Client: How can a nanobody grip a site that mixes greasy side chains, acidic groups and exposed backbone? The target is a molecular chaperone from Gammaproteobacteria, possibly one domain of it.

Target: MNSLYHAAIHQLFLSLSLPQPQQEESVTSLQIGELTCHLTEHPADYLLMFTRLEVASGAQAAAQNLFSQDPCKPVLGFDPDDLTPVLWSRQPLQQLDRAQIHHQLEQLVSAADELSRW

Starting nanobody: EVQLLESGGGEVQPGGSLRLSCAASGFSISLAMMSWYRQAPGKQREWVSYIFGGGRTNYAESVKGRFTISRDNAKNTLYLQMSSLRAEDTAVYYCAKDGNIRYGGYSTGPASVWGQGTLVTVKP

Predicted structure:
Amino acid sequence: MNSLYHAAIHQLFLSLSLPQPQQEESVTSLQIGELTCHLTEHPADYLLMFTRLEVASGAQAAAQNLFSQDPCKPVLGFDPDDLTPVLWSRQPLQQLDRAQIHHQLEQLVSAADELSRW
Amino acid sequence: EVQLLESGGGEVQPGGSLRLSCAASGFSISLAMMSWYRQAPGKQREWVSYIFGGGRTNYAESVKGRFTISRDNAKNTLYLQMSSLRAEDTAVYYCAKDGNIRYGGYSTGPASVWGQGTLVTVKP
């Protein structure tokens, strides 16, 4: 399982023209514009991507969380400890190709950017 | 190798329209901050517009309402649709990839790759 996660990270970094990580980390963090996007394996066998937002409302969560044909559409939640808004998505690691990994990140960045305009 | 190639410039009458294209290779424009700049003769290069990863756009005040930035991710191509053109829009237009993805200590910096430019001339 860890090998599939790190293979997914290596494929993503190739697509982004980033140098490959020097060591295998349990959490990979990318800065994309003003966003910090975190990637990890959670739960086992899943690629989780998430980012924290400065502000968000329950109305934004209700709109964002409507069902979608795209399984990579992120969910807007709130950290139960401090109510920090967290935008996240996940998909299975098995049979995951470069285009699907890139798409998951694109949807996270797009959704975070759209939410910051409210 | 990362390359940007602008096209679509030319001569146009005042009030006319042009669409500029920027073909990108060596990277995916879908997560990059992509920008248009312009430089009129004898002037400093000025920012015109950007589009960021998920589609967020912004424009210089002098072009708002007249110019539209867009992209086609499948063709890896950035566009600038210009309308209601004026004499002061005459310039060489450049597309740029701004270095905006960072990991660890690596950073590509603010405008890491530029195109060669395409000339837009609005006749008097």

Consultant: It has to cover nonpolar surface while satisfying any polar groups it buries. All structures and outcomes here come from computation, not measurement. Numbering runs sequentially along each chain, without an antibody scheme, and the baseline is the best design so far.

Client: Take Y103K, in CDR3. What does the tyrosine touch?

Consultant: That is unknown, since the starting nanobody has no reliable placement. The mutation is predicted to destabilize the complex. Placement stays uncertain, so contacts cannot explain why.

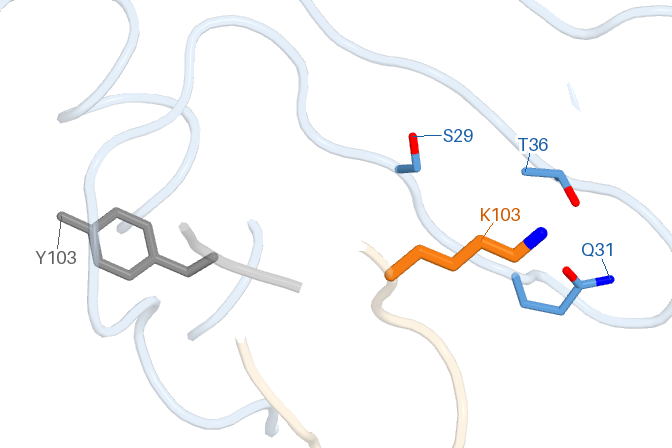
Y103K near target S29, Q31 and T36, with the old binder overlaid on the new pose (old side chain gray, new orange, target blue). Each close-up shows one of several predicted models, with close polar atoms joined by dashes; a bond that most other predictions lack is treated as absent in the text.

Client: And Y103L, replacing the same tyrosine?

Consultant: This too is predicted to destabilize the complex, again without a dependable structure to interpret.

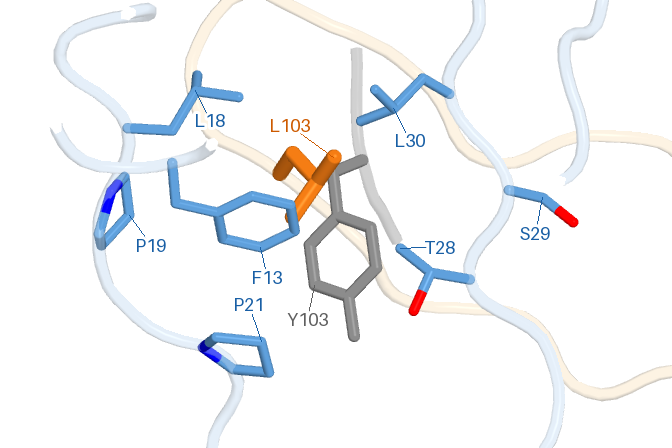
Y103L near target F13, L18, P21 and L30.

Client: What about L31N in CDR1, where the leucine's partners are also unknown?

Consultant: Predicted stability falls, and the pose remains unresolved. The start is still the baseline.

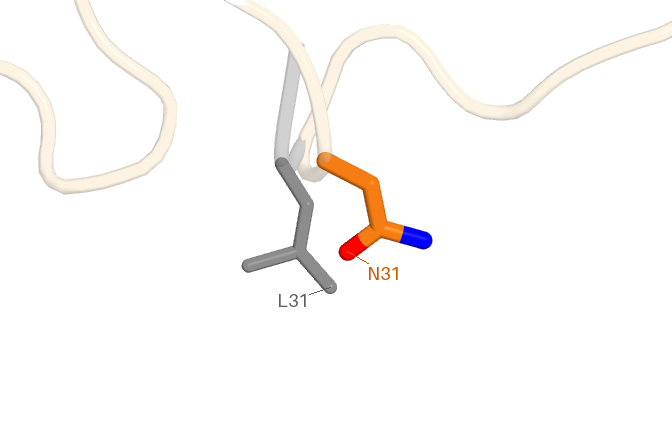
L31N, with the old binder overlaid on the new pose and no target residue near enough to draw.

Client: And G53P, at a CDR2 glycine with no known contacts?

Consultant: It is predicted to stabilize the complex and becomes the baseline. The nanobody now has a credible pose, with proline against target I32. Proline restricts backbone motion, so it may help hold the loop in shape.

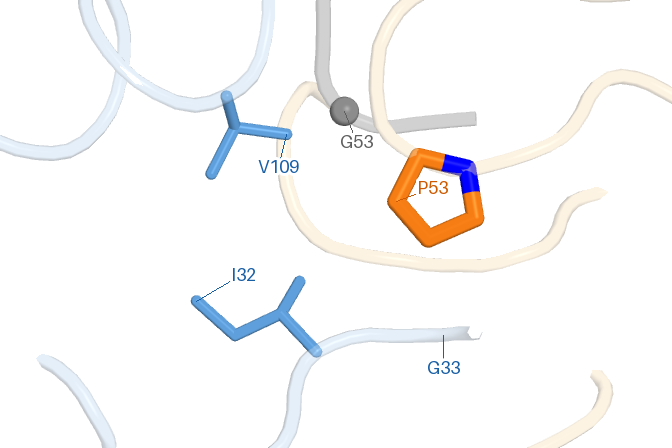
G53P near target I32, G33 and V109.

Client: CDR3's R102 lies against target Q31, and their backbones share a hydrogen bond. What does R102E do?

Consultant: The charge reversal is predicted to destabilize the complex, and the pose becomes uncertain. A carboxylate may be unwelcome at an already acidic site.

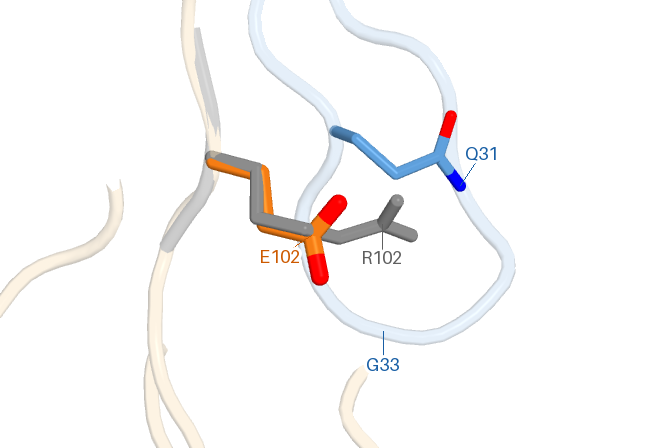
R102E near target Q31 and G33.

Client: CDR1's A32 makes no consistent target contact. How does A32L fare?

Consultant: It is predicted to stabilize the complex greatly, so the baseline is now A32L+G53P. The leucine only grazes target I32 and G33, but binder P53 gains packing against target V109 and D113, and the backbone of binder G54 hydrogen-bonds to that aspartate. The benefit seems indirect, perhaps through positioning CDR2.

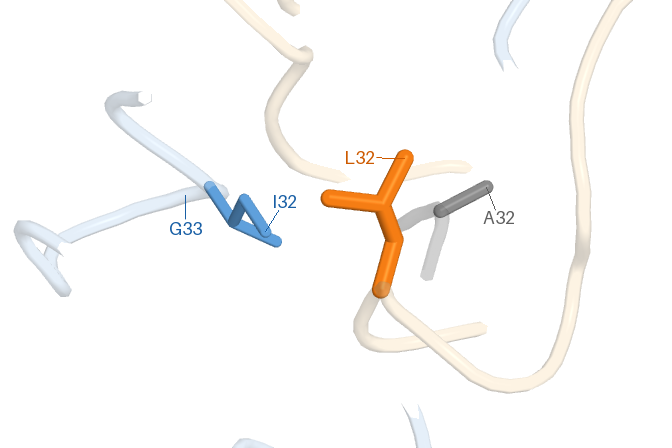
A32L near target I32 and G33.

Client: With P53 resting on target V109 and D113, what about P53Y?

Consultant: Strong destabilization is predicted. Tyrosine lies against target G33 instead, and hydrogen bonds disappear from binder G54 to target D113 and from binder N100 and R102 to target G33. The ring probably needs too much room, disturbing both loops.

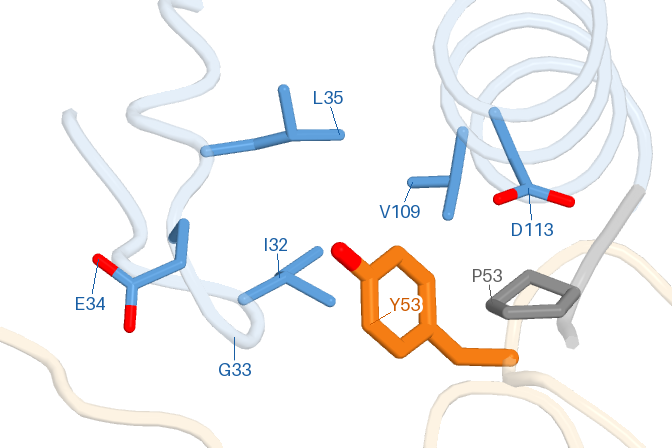
P53Y near target I32, G33, V109 and D113.

Client: CDR1's S30 touches and hydrogen-bonds to target E106. What happens with S30K?

Consultant: The modelled complex is far less stable, with no trustworthy pose. Although lysine complements glutamate in charge, it may be too long to replace a close hydroxyl bond.

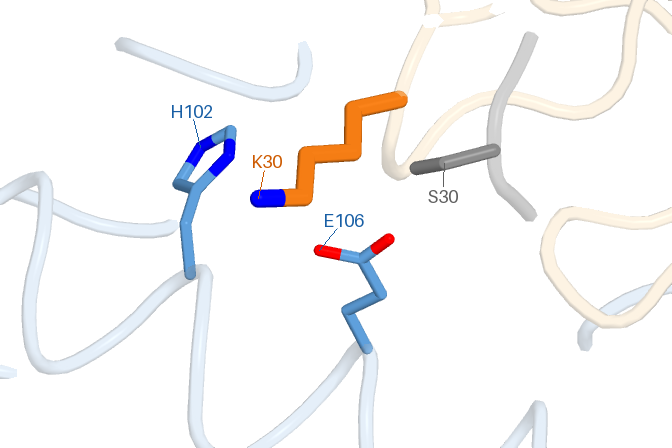
S30K near target H102 and E106.

Client: Its neighbor L31 sits against target E106 and V109. And L31G?

Consultant: This candidate is predicted to destabilize the complex severely and cannot be placed reliably. Glycine likely both removes packing against the helix and loosens CDR1.

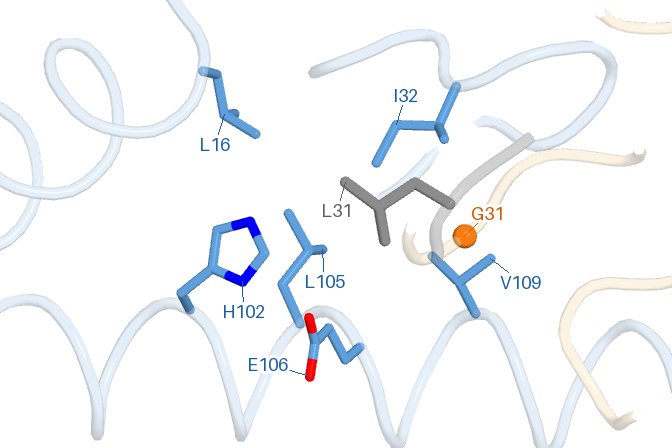
L31G overlaid on the earlier pose, near target L16, L105, E106 and V109.

Client: Y103 now nestles among target F13, L18, P21, T28 and L30. What does Y103L do on this baseline?

Consultant: It is predicted to destabilize the complex greatly. Of those partners, leucine keeps only F13 and L30. Binder I101 loses target L16, and binder R102 loses its packing on target Q31 and its bond to G33. A new backbone bond from binder P53 to target S110 does not compensate. The broad aromatic ring appears to anchor CDR3.

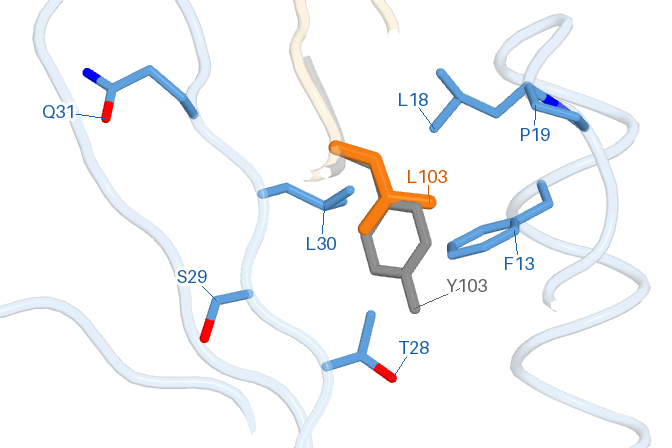
Y103L near target F13, L18, T28 and L30.

Client: CDR3's I101 contacts target L16 and I32. What about I101K?

Consultant: Predicted stability drops sharply, and no clear pose emerges. Burying a charge between those nonpolar side chains is probably costly.

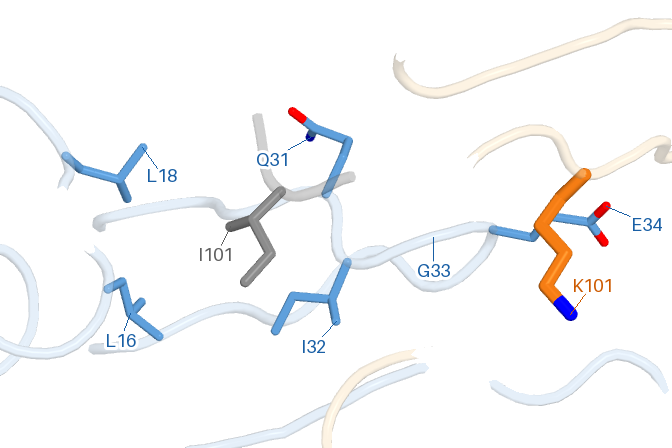
I101K overlaid on the earlier pose, near target L16, L18 and I32.

Client: CDR2's F52 leans on target W118. How does F52S compare?

Consultant: It is predicted to stabilize the complex and joins the baseline. Serine trades the aromatic contact for a hydrogen bond to target D113, suggesting that a small polar group suits the space beside this carboxylate.

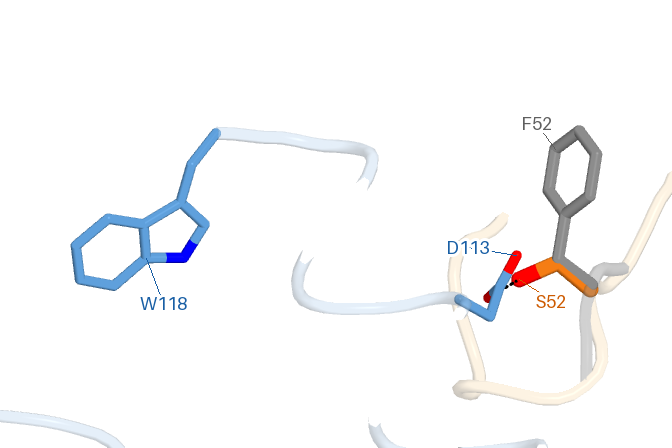
F52S near target D113 and W118.

Client: Back at I101, still against target L16 and I32, what does I101N do?

Consultant: A much less stable complex is predicted, with placement uncertain. Asparagine is neutral, so the likely problem it shares with lysine is polarity where the target offers hydrocarbon.

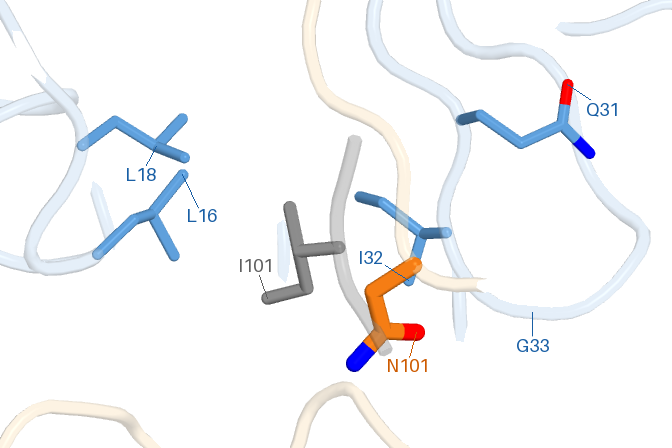
I101N near target L16, L18 and I32.

Client: And P53H, replacing the proline on target V109 and D113?

Consultant: It is predicted to destabilize the complex strongly. Histidine sits against target I32 and G33, and binder R102 loses its bond to that glycine, although binder S30 gains one to target H102. Like tyrosine, it seems too bulky for proline's place, and it lacks proline's backbone restraint.

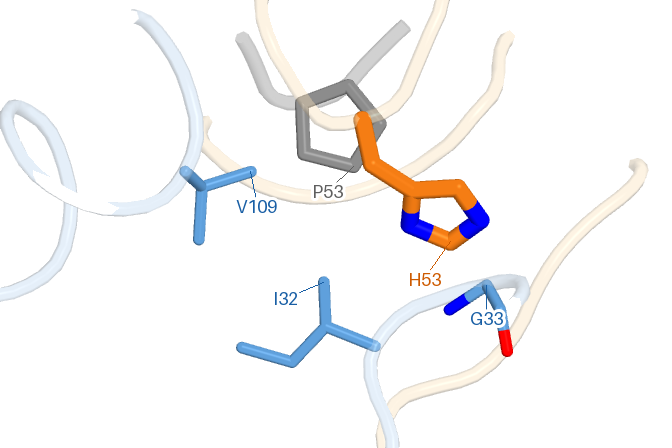
P53H near target I32, G33 and V109, with the old binder overlaid on the new pose.

Client: R102 pairs with target Q31 and also bonds to the backbone of target G33. What about R102L?

Consultant: The prediction is a large destabilization. Leucine retains the packing and backbone bond with target Q31 but loses the bond to G33. Neither leucine nor glutamate offers a side-chain hydrogen-bond donor, which may be what this position needs.

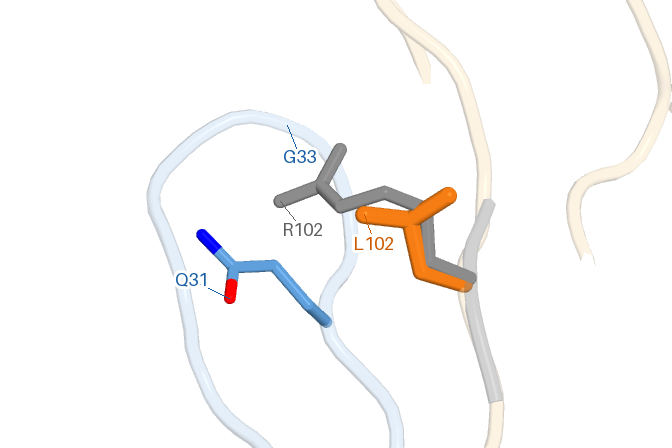
R102L near target Q31 and G33.

Client: S52 hydrogen-bonds to target D113. What follows from S52I?

Consultant: This mutation is predicted to destabilize the complex greatly. Isoleucine contacts target D113 and R117, and binder R56 gains a salt bridge to target E114, but the hydroxyl bond is gone. As with phenylalanine, nonpolar packing seems a poor substitute for it.

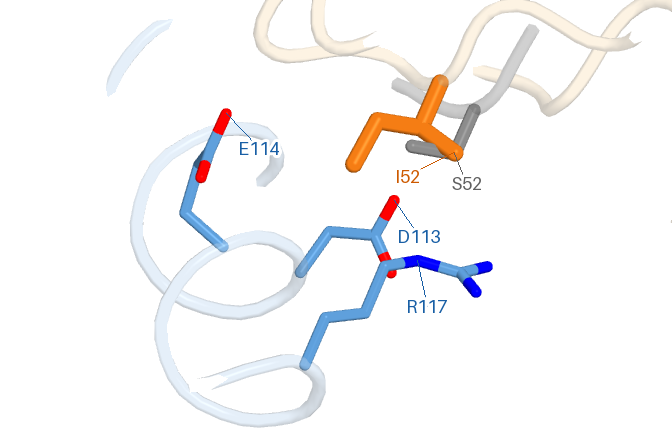
S52I near target D113, E114 and R117.

Client: CDR1's G26 just brushes target S17. And G26S?

Consultant: Predicted stability is essentially unchanged, and the baseline keeps glycine. Serine makes the same glancing contact, consistent with a peripheral position.

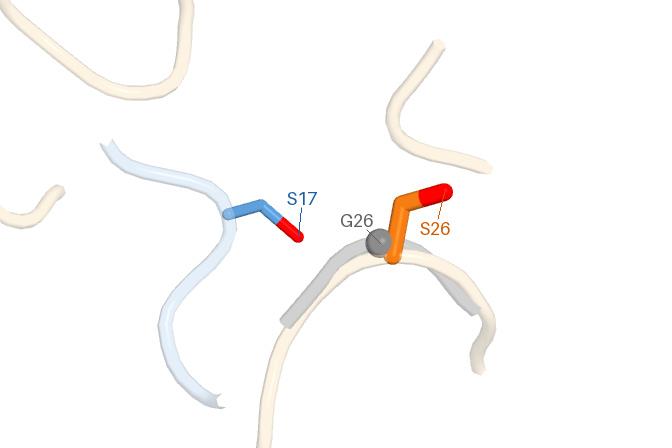
G26S near target S17.

Client: CDR2's G54 bonds through its backbone to target D113. What does G54K do?

Consultant: It is predicted to destabilize the complex heavily. Lysine hardly contacts target D113, and both the backbone bond and binder P53's packing on that aspartate vanish, though binder S30 gains a bond to target H102. Glycine may allow a turn that lysine cannot easily adopt.

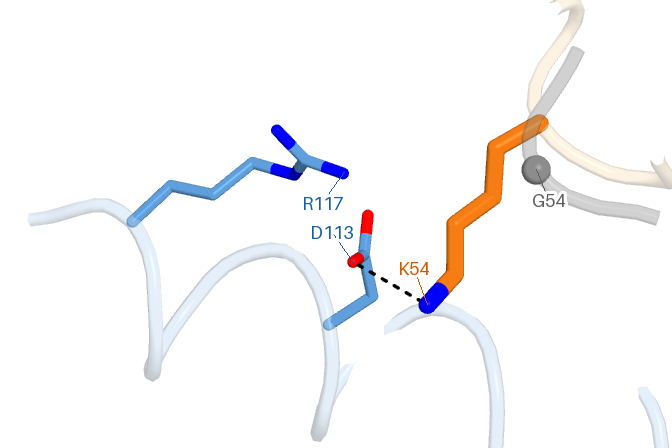
G54K near target D113 and R117, with the old binder overlaid on the new pose.

Client: Which candidate ranks highest overall?

Consultant: A32L+F52S+G53P, which has a confidently modelled interface and is predicted to form a far more stable complex than the start.

Its sequence: EVQLLESGGGEVQPGGSLRLSCAASGFSISLLMMSWYRQAPGKQREWVSYISPGGRTNYAESVKGRFTISRDNAKNTLYLQMSSLRAEDTAVYYCAKDGNIRYGGYSTGPASVWGQGTLVTVKP

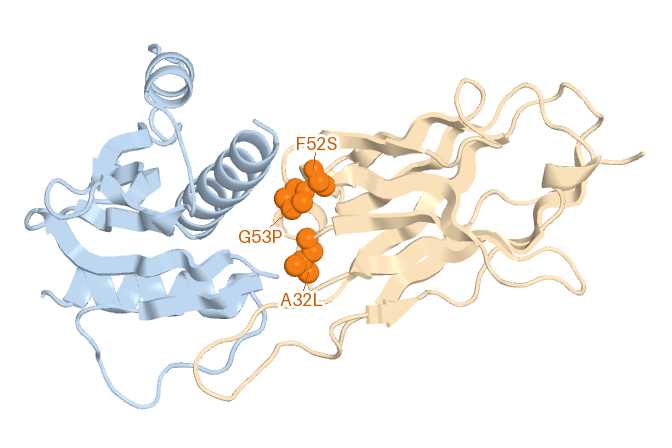
The whole final complex, target pale blue and binder pale orange, with side chains that differ from the start as orange spheres.

Client: So what does this target want from a binder?

Consultant: In CDR3, the predictions favor aromatic Y103 on the patch around target F13, L18 and L30, and nonpolar I101 against target L16 and I32. Binder N100 and R102 pair with the target's backbone, and the arginine's side chain adds a hydrogen bond.

Along the target helix, they favor a small hydroxyl at binder positions 30 and 52, facing target E106 and D113 respectively. Leucine is preferred at binder 31 for packing and at 32 probably for support, with proline and glycine at 53 and 54. Binder S28, R56, Y106 and T108 also make contacts, but no candidate tests them.

The predictions disfavor polar replacements at the nonpolar anchors, aromatic rings at binder 53, and lysine at 30 or 54. Beside these acidic residues, close-fitting hydrogen bonds appear to matter more than added positive charge.